# Nanobody variants against a staphylococcal GNAT family N-acetyltransferase

Target, a GNAT family N-acetyltransferase from *Staphylococcus*: MRKLTVKDMLWIESIAKIQEYYIEKRETHYNATHLSIGLRQDMIIQRLKHSNDIILIELSEDTQRLISFIWGHFEAVQEKVITEMIYTDPHFRGLGHAKRLKIALENWAIEMGAKSIEGMVDATNDAMIELNKANGYAISHVKMRKDLR

Starting nanobody, numbered sequentially along the chain: QVQLQESGGGLVQAGGSLRLSCAASGHTFSIGAEGWFRQAPGKEREFVGAIFLASGYTSYADSVKDRFTISRDNAKNTVYLEMNNLKPEDTAVYYCAAVYARLLSSGSFSMTLYWGQGTQVTVSS

Predicted starting complex, target first:
């Protein structure tokens, strides 16, 4: 586990792709393109340079693969950390990556002076919901959607 | 209102070099891409290359890769296109183009595309 920096160009690109493809799957009329991936890389770089953000990564033993990451943002006005995204490569799920990353983010949140930590979880991601409950999270809100198209 | 102003176009002999400039005004965006398109007579406008504002990553069309270089002066809000080993087929009107982005609460981008007026580049045999 290590902290991502603006020098980690390969991993920033990987994270940008992961986030863009996730949004593409979930948002009608949104397509991940070379342009939108590049804009996502720019946004990640700006957040690492100029915002209260942390991205923690776990790489494979040979350091050639991004296995998992967590991205947190400290919101100073409300004194909370927002988990922007957590990801584990499907081939490496169930091996404790997400648990380790969430613990490290919580420690960072305490260091920043946060009073709470929150994040969105897909309603179908039972594993993450159970992990969060086991770690003292409570459901605060649910997002309901009705397609009118 | 964002405005893009190109300069540096002109006539040059084949094998020569030319540098185009595009000054951007009316914005203070931190997320975006700036670059160049070109349009030869009777042809569609085609992508030439672009640079991303924060990362400095560049992308080029295959036809100009290795011959053209894009750079940016952040203090002047100016993007440059350095064209080397020019060929007659590079003759076109070159347009500065920019996309500036705002992050929405959904995590998607709202993007706005801006165009310059164009500058003529003519490469003689």
């Amino acid at each position: 586990m290590r902290k991502l920096t603006v020098k980690d160009m390969l991993w920033i690109e990987s994270i940008a792709k992961i986030q863009e493809y996730y949004i593409e799957k979930r948002e009608t009329h949104y397509n991940a393109t070379h342009l939108s991936i590049g804009l996502r890389q720019d946004m990640i770089i700006q957040r690492l340079k100029h915002s209260n953000d942390i991205i923690l990564i776990e790489l494979s033993e040979d350091t050639q693969r991004l296995i998992s990451f967590i991205w947190g943002h400290f919101e100073a006005v409300q004194e909370k950390v927002i988990t922007e995204m957590i990801y584990t490569d499907p081939h490496f799920r169930g091996l404790g990556h997400a648990k380790r990353l969430k613990i490290a983010l919580e420690n960072w949140a305490i260091e920043m002076g946060a009073k709470s930590i929150e994040g969105m979880v897909d309603a179908t991601n039972d594993a993450m919901i159970e992990l969060n409950k086991a770690n003292g999270y409570a459901i605060s809100h649910v997002k309901m959607r009705k397609d009118l198209r | 209102q964002v405005q893009l102003q190109e300069s540096g176009g002109g006539l040059v002999q084949a094998g020569g070099s030319l540098r185009l400039s595009c000054a951007a005004s009316g914005h203070t965006f931190s997320i975006g891409a700036e670059g160049w398109f070109r349009q030869a007579p009777g042809k569609e406008r085609e992508f030439v290359g672009a640079i991303f504002l924060a990362s400095g990553y560049t992308s080029y069309a295959d036809s100009v890769k290795d011959r053209f270089t894009i750079s940016r002066d952040n203090a002047k809000n100016t993007v440059y296109l350095e064209m080397n080993n020019l060929k007659p087929e590079d003759t076109a009107v070159y347009y500065c183009a920019a996309v500036y982005a705002r992050l929405l609460s959904s995590g998607s981008f709202s993007m706005t595309l801006y165009w310059g007026q164009g500058t003529q580049v003519t490469v003689s045999s």

All structures and effects of mutations described here were inferred from computational predictions, not measured.

## 1. I31T/S55I

The I31T/S55I variant showed poorer predicted binding than the starting design. In CDR1, I31 had rested against target L39 and M43, and in CDR2, S55 had hydrogen-bonded to target D42. The variant could not be placed reliably, but it had lost both a hydrophobic side chain and a hydroxyl suited to aspartate.

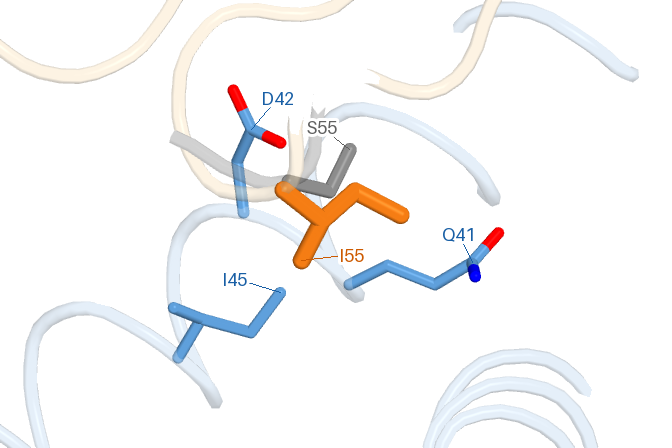
S55I near target Q41, D42 and I45, overlaid on the earlier pose, with the old side chain gray, the new one orange and target residues blue. Here and below, any dashes link polar atoms that lie close in one sampled model; a bond that most other predictions lack is treated as absent in the text.

## 2. A54I/S110R

A54I/S110R pushed predicted binding upward and became the incumbent. In CDR3, S110 had made no stable contact, whereas R110 formed a salt bridge with target E27 and lay against Y30. I54 lost the alanine's contacts with target D42 and Q46. The pose shifted, bringing framework F37 and F47 onto target L35 and H34, respectively. The new charge pair was a plausible, though not isolated, source of the gain.

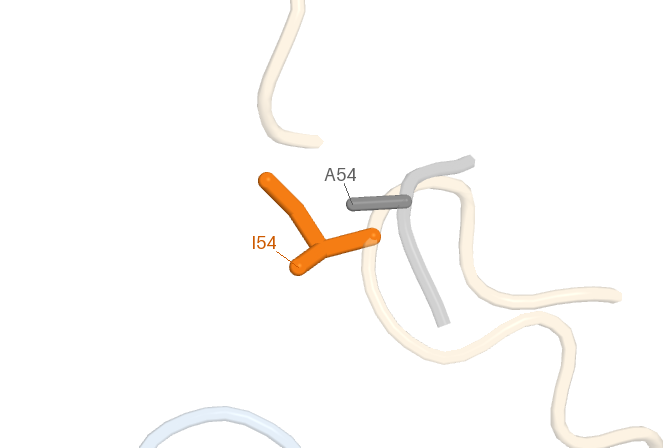
A54I, with the old binder overlaid on the new pose and no target residue close enough to draw.

## 3. L104G/F109W

The predicted affinity of L104G/F109W was much higher than the incumbent's, and both CDR3 mutations were carried forward. W109 kept the phenylalanine's backbone hydrogen bond to target R40 and its contact with M43. Position 104 had no stable contact before or after. R110 gained packing against target I23 and E27, so the loop may have settled more favorably.

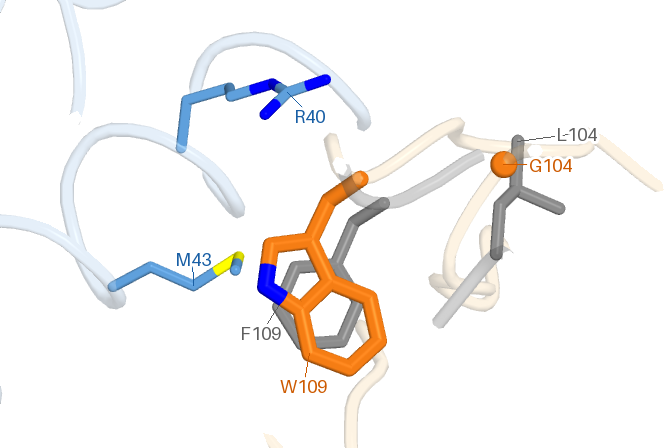
F109W and L104G with target R40 and M43.

## 4. V99Y/R110I

V99Y/R110I was likely a large setback, according to the prediction. In CDR3, V99 had fitted against target L35, S36 and L39, while R110 had paired with E27. No reliable pose emerged. Tyrosine may have crowded the valine's site, and isoleucine could not supply the charge.

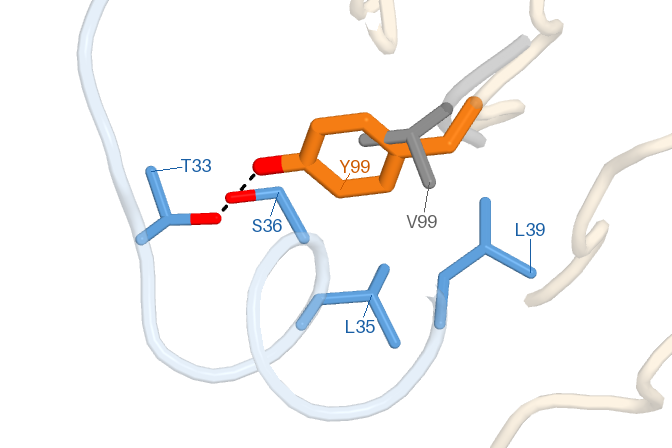
V99Y with target T33, L35, S36 and L39.

## 5. I54E/S105A/R110G

I54E/S105A/R110G was predicted to bind far more loosely than the incumbent. E54 reached target Q46, but A105 lacked the serine's backbone hydrogen bond to target K143. G110 gave up the E27 salt bridge and only grazed target Y30 and R40, again suggesting that the arginine mattered in this pose.

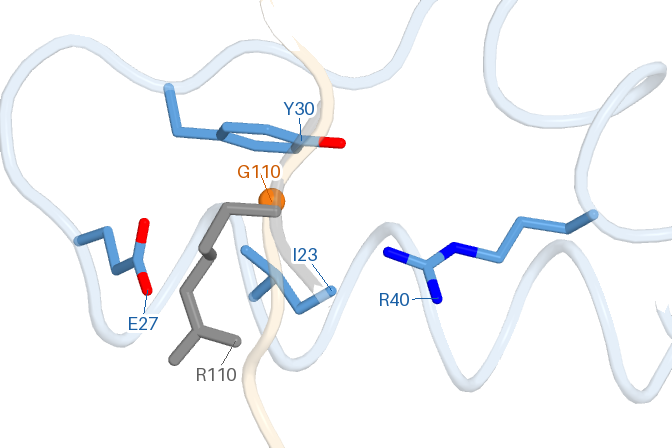
R110G with target I23, E27, Y30 and R40.

## 6. A33S/V99L/S105H

The prediction placed A33S/V99L/S105H far below the incumbent. In CDR1, S33 added hydrogen bonds to the target backbone at L35 and L39, and L99 retained the valine's partners. However, H105 lost the bond to target K143, and the pose shifted, separating I31 from target M43 and F52 from target L39 and D42. The new bonds apparently did not compensate.

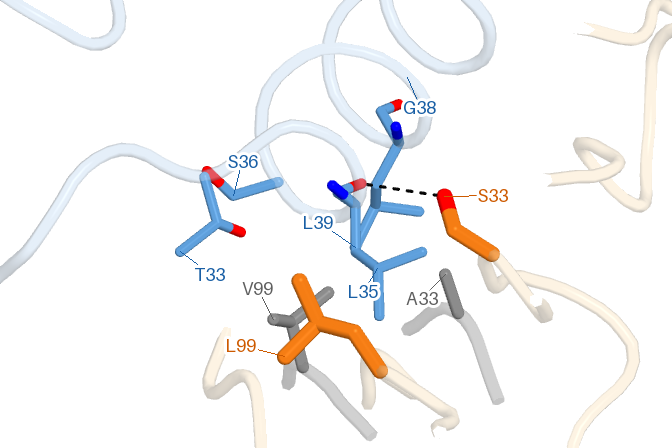
V99L and A33S with target T33, L35, S36, G38 and L39.

## 7. I31L/A101P

The I31L/A101P variant showed weaker computed binding. L31 still met target L39 and M43, and P101 in CDR3, like alanine, only brushed L39. These contacts did not explain the decline. Elsewhere, gains were accompanied by losses, including the hydrogen bond between binder Y57 and target K49.

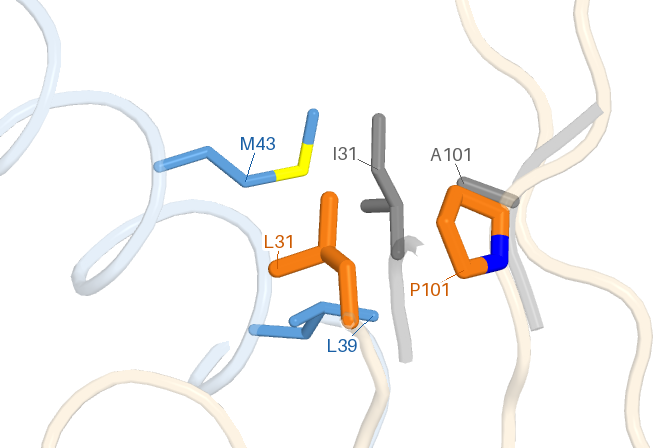
I31L and A101P with target L39 and M43.

## 8. W109L/M111I

W109L/M111I left predicted binding essentially unchanged, and the incumbent was retained. L109 preserved the tryptophan's contacts with target R40 and M43. I111 kept the methionine's backbone hydrogen bond to target Y30 and its packing against S36, L39 and R40, though not against Y30. Together, these hydrophobic replacements seemed adequate.

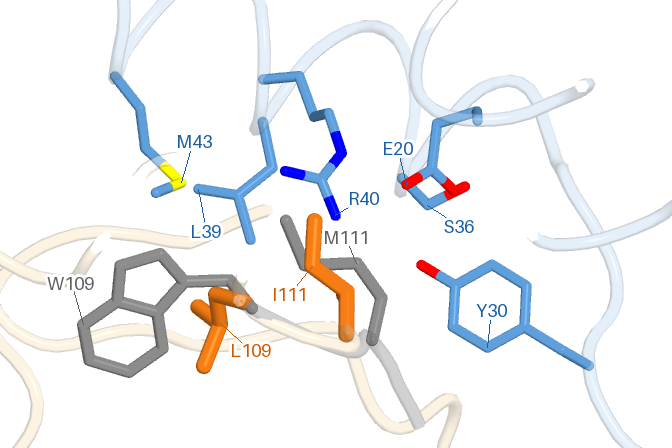
M111I and W109L with target Y30, S36, L39, R40 and M43.

## 9. F52R/A98G/S105T

The modelled affinity of F52R/A98G/S105T was lower than the incumbent's. In CDR2, R52 formed a salt bridge with target D42 and a hydrogen bond to the G38 backbone, but lost the phenylalanine's contact with L39. Position 98 remained marginal to the interface, T105 lost the bond to target K143, and the pose shifted. An added charge pair thus did not guarantee a gain.

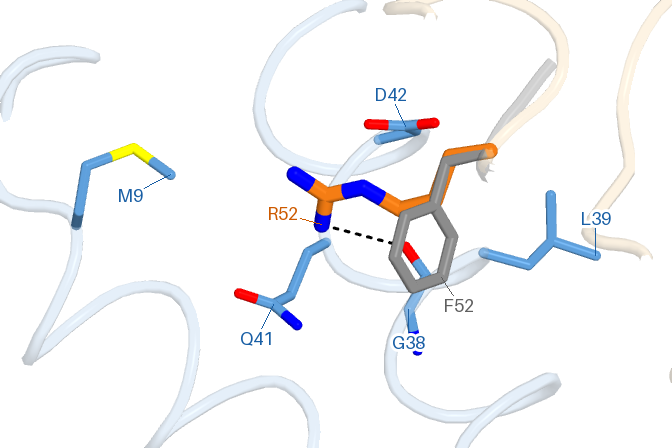
F52R with target G38, L39, Q41 and D42, with the old binder overlaid on the new pose.

## 10. I31V/S55R/V99Q

I31V/S55R/V99Q was a predicted setback. R55 replaced the serine's hydrogen bond to target D42 with a salt bridge, and Q99 hydrogen-bonded to target T33 and the S36 backbone. However, the shorter V31 scarcely reached target L39 and M43, and both Q99 and F52 lost L39. Exchanging hydrophobic coverage for polar bonds may have been costly.

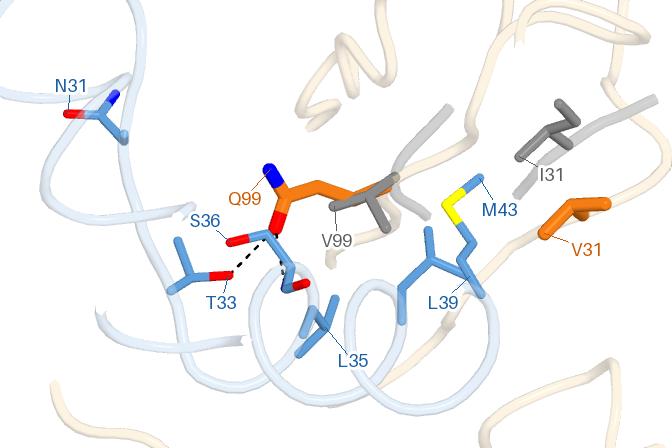
V99Q and I31V with target T33, L35, S36, L39 and M43.

## 11. S106G/R110S

S106G/R110S was expected to bind much less tightly than the incumbent. Position 106 in CDR3 touched the target only lightly in either form. S110 lost the arginine's contacts with target I23, E27 and Y30, and the backbone hydrogen bonds of binder S105 and M111 also disappeared. The arginine may have helped hold the surrounding loop in place.

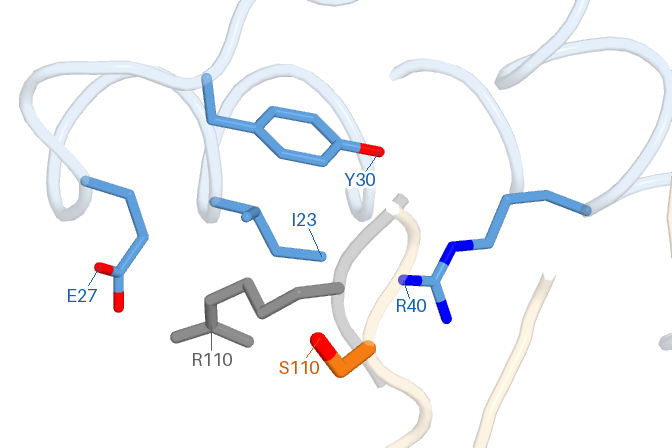
R110S with target I23, E27, Y30 and R40.

## 12. W109L/M111Y/T112E

W109L/M111Y/T112E ranked far below the incumbent in predicted binding. L109 kept its backbone bond to target R40 but lost M43, Y111 retained most of the methionine's contacts, and position 112 stayed unengaged. Since W109L had been tolerated alongside M111I, the bulky tyrosine or the added negative charge was the likelier cause.

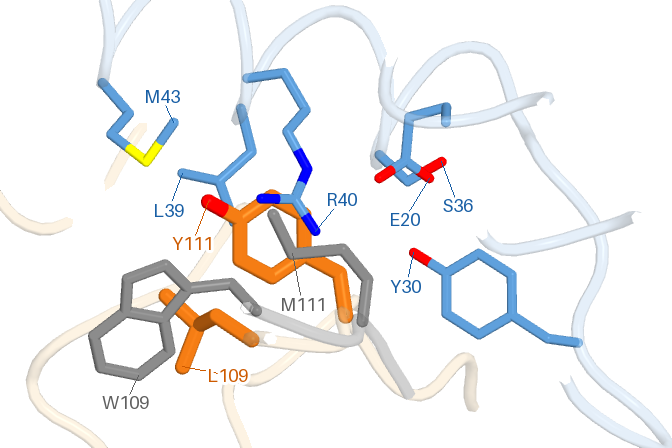
M111Y and W109L with target Y30, S36, L39, R40 and M43.

## 13. G32A/F52N

The G32A/F52N variant showed much poorer predicted binding. In CDR1, G32 had just touched target L39, while F52 had covered G38, L39 and D42. No dependable pose was obtained. Asparagine removed an aromatic surface, and alanine may have restricted the loop.

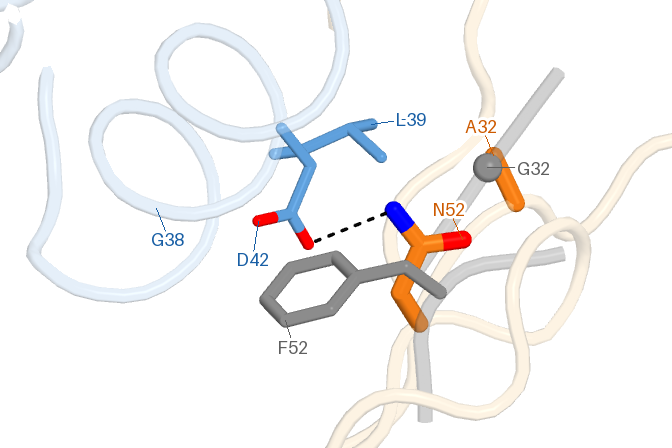
F52N and G32A with target G38, L39 and D42.

## 14. S55N/S106E

S55N/S106E drove computed binding sharply downward. N55 still hydrogen-bonded to target D42 but lost the serine's contact with Q46. E106, like serine, only skimmed target K143 and formed no salt bridge. The bonds from Y57 to target K49 and from S105 to target K143 were lost, although the contacts did not clearly explain so large a decline.

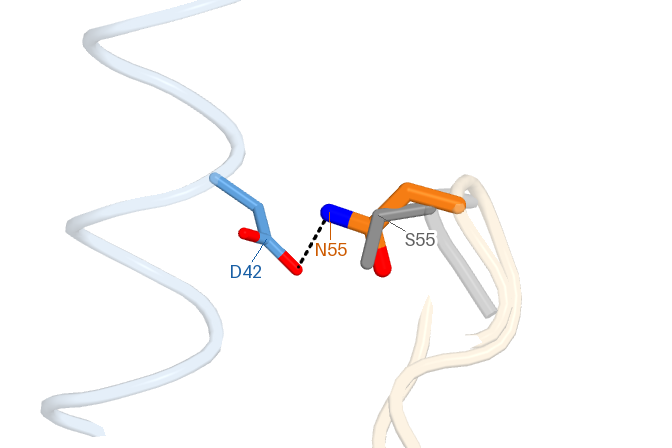
S55N with target D42, with the old binder overlaid on the new pose.

## 15. I31P/V99I

The predicted affinity of I31P/V99I was far lower than the incumbent's. P31 retained target M43 but lost L39, while I99 met the same target residues as valine. Proline may have distorted CDR1, or the larger isoleucine may have fitted poorly against the target helix.

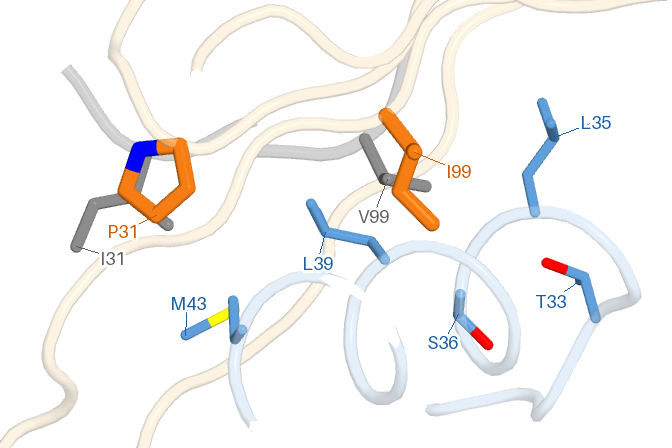
V99I and I31P with target T33, L35, S36, L39 and M43.

## 16. L103P/W109L

L103P/W109L was likely a setback for modelled binding. Position 103 had no stable contact in either form, and L109 retained target R40 and M43. The backbone bond from S105 to target K143 disappeared and one from G107 to target E84 appeared, suggesting that proline may have reshaped CDR3.

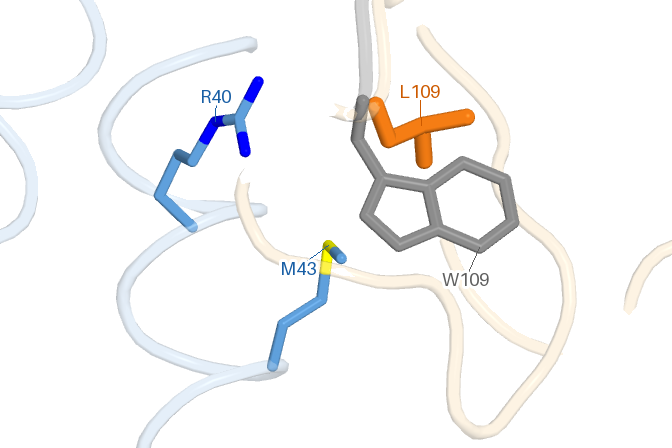
W109L with target R40 and M43.

## 17. E34M/W109L/L113F

E34M/W109L/L113F was predicted to bind more tightly and became the incumbent. The pose shifted, and L109 lay against target S36, R40 and M43, with its backbone bond moving from R40 to Y30. Position 113 exchanged target T33 for L35, which binder F47 and F52 also gained. M34, like the glutamate, made no stable contact. Aromatic coverage of L35 may have helped, but no mutation was isolated.

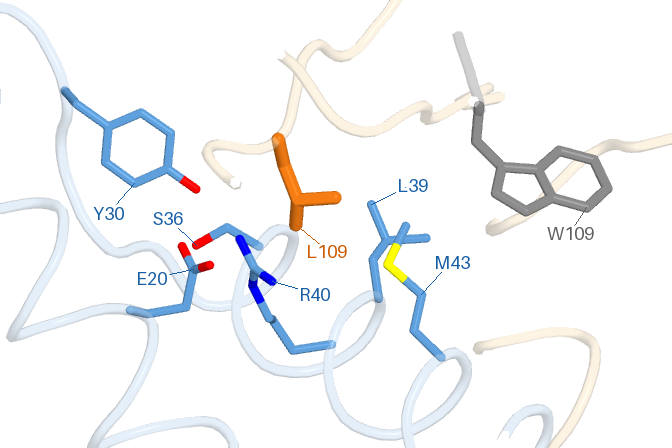
W109L with target Y30, S36, L39, R40 and M43, with the old binder overlaid on the new pose.

## Final design and target preferences

Variant 17 was the best overall, with a confidently modelled interface and far better predicted binding than the start. It carried E34M/A54I/L104G/F109L/S110R/L113F.

Final sequence: QVQLQESGGGLVQAGGSLRLSCAASGHTFSIGAMGWFRQAPGKEREFVGAIFLISGYTSYADSVKDRFTISRDNAKNTVYLEMNNLKPEDTAVYYCAAVYARLGSSGSLRMTFYWGQGTQVTVSS

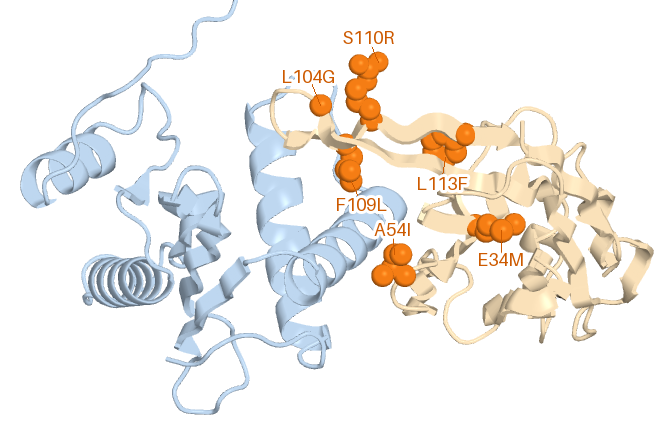
The final complex, with the target pale blue, the binder pale orange and side chains that differ from the start shown as orange spheres.

The predictions favored hydrophobic coverage of the target helix bearing L35, L39 and M43. Binder F37, F47, F52, V99 and F113 surrounded L35; F52, A101 and M111 covered L39; and L103 and L109 met M43. Position 109 accommodated phenylalanine, tryptophan or leucine, depending on context.

Favored polar contacts included hydrogen bonds from the small S55 and the I54 backbone to target D42, and from the CDR3 backbone to target Y30 and R40. Binder S59 bonded to target H34 and S106 to target E27. Arginine appeared preferable at 110, since every variant that removed it fared far worse, although its E27 salt bridge was not among the final contacts.

Because mutations were always combined, the preferences at single positions remained inferences. The predictions favored keeping I31, F52, S55 and V99, and argued against enlarging position 99, introducing proline into CDR1 or CDR3, or trading hydrophobic packing around target L39 for extra polar bonds.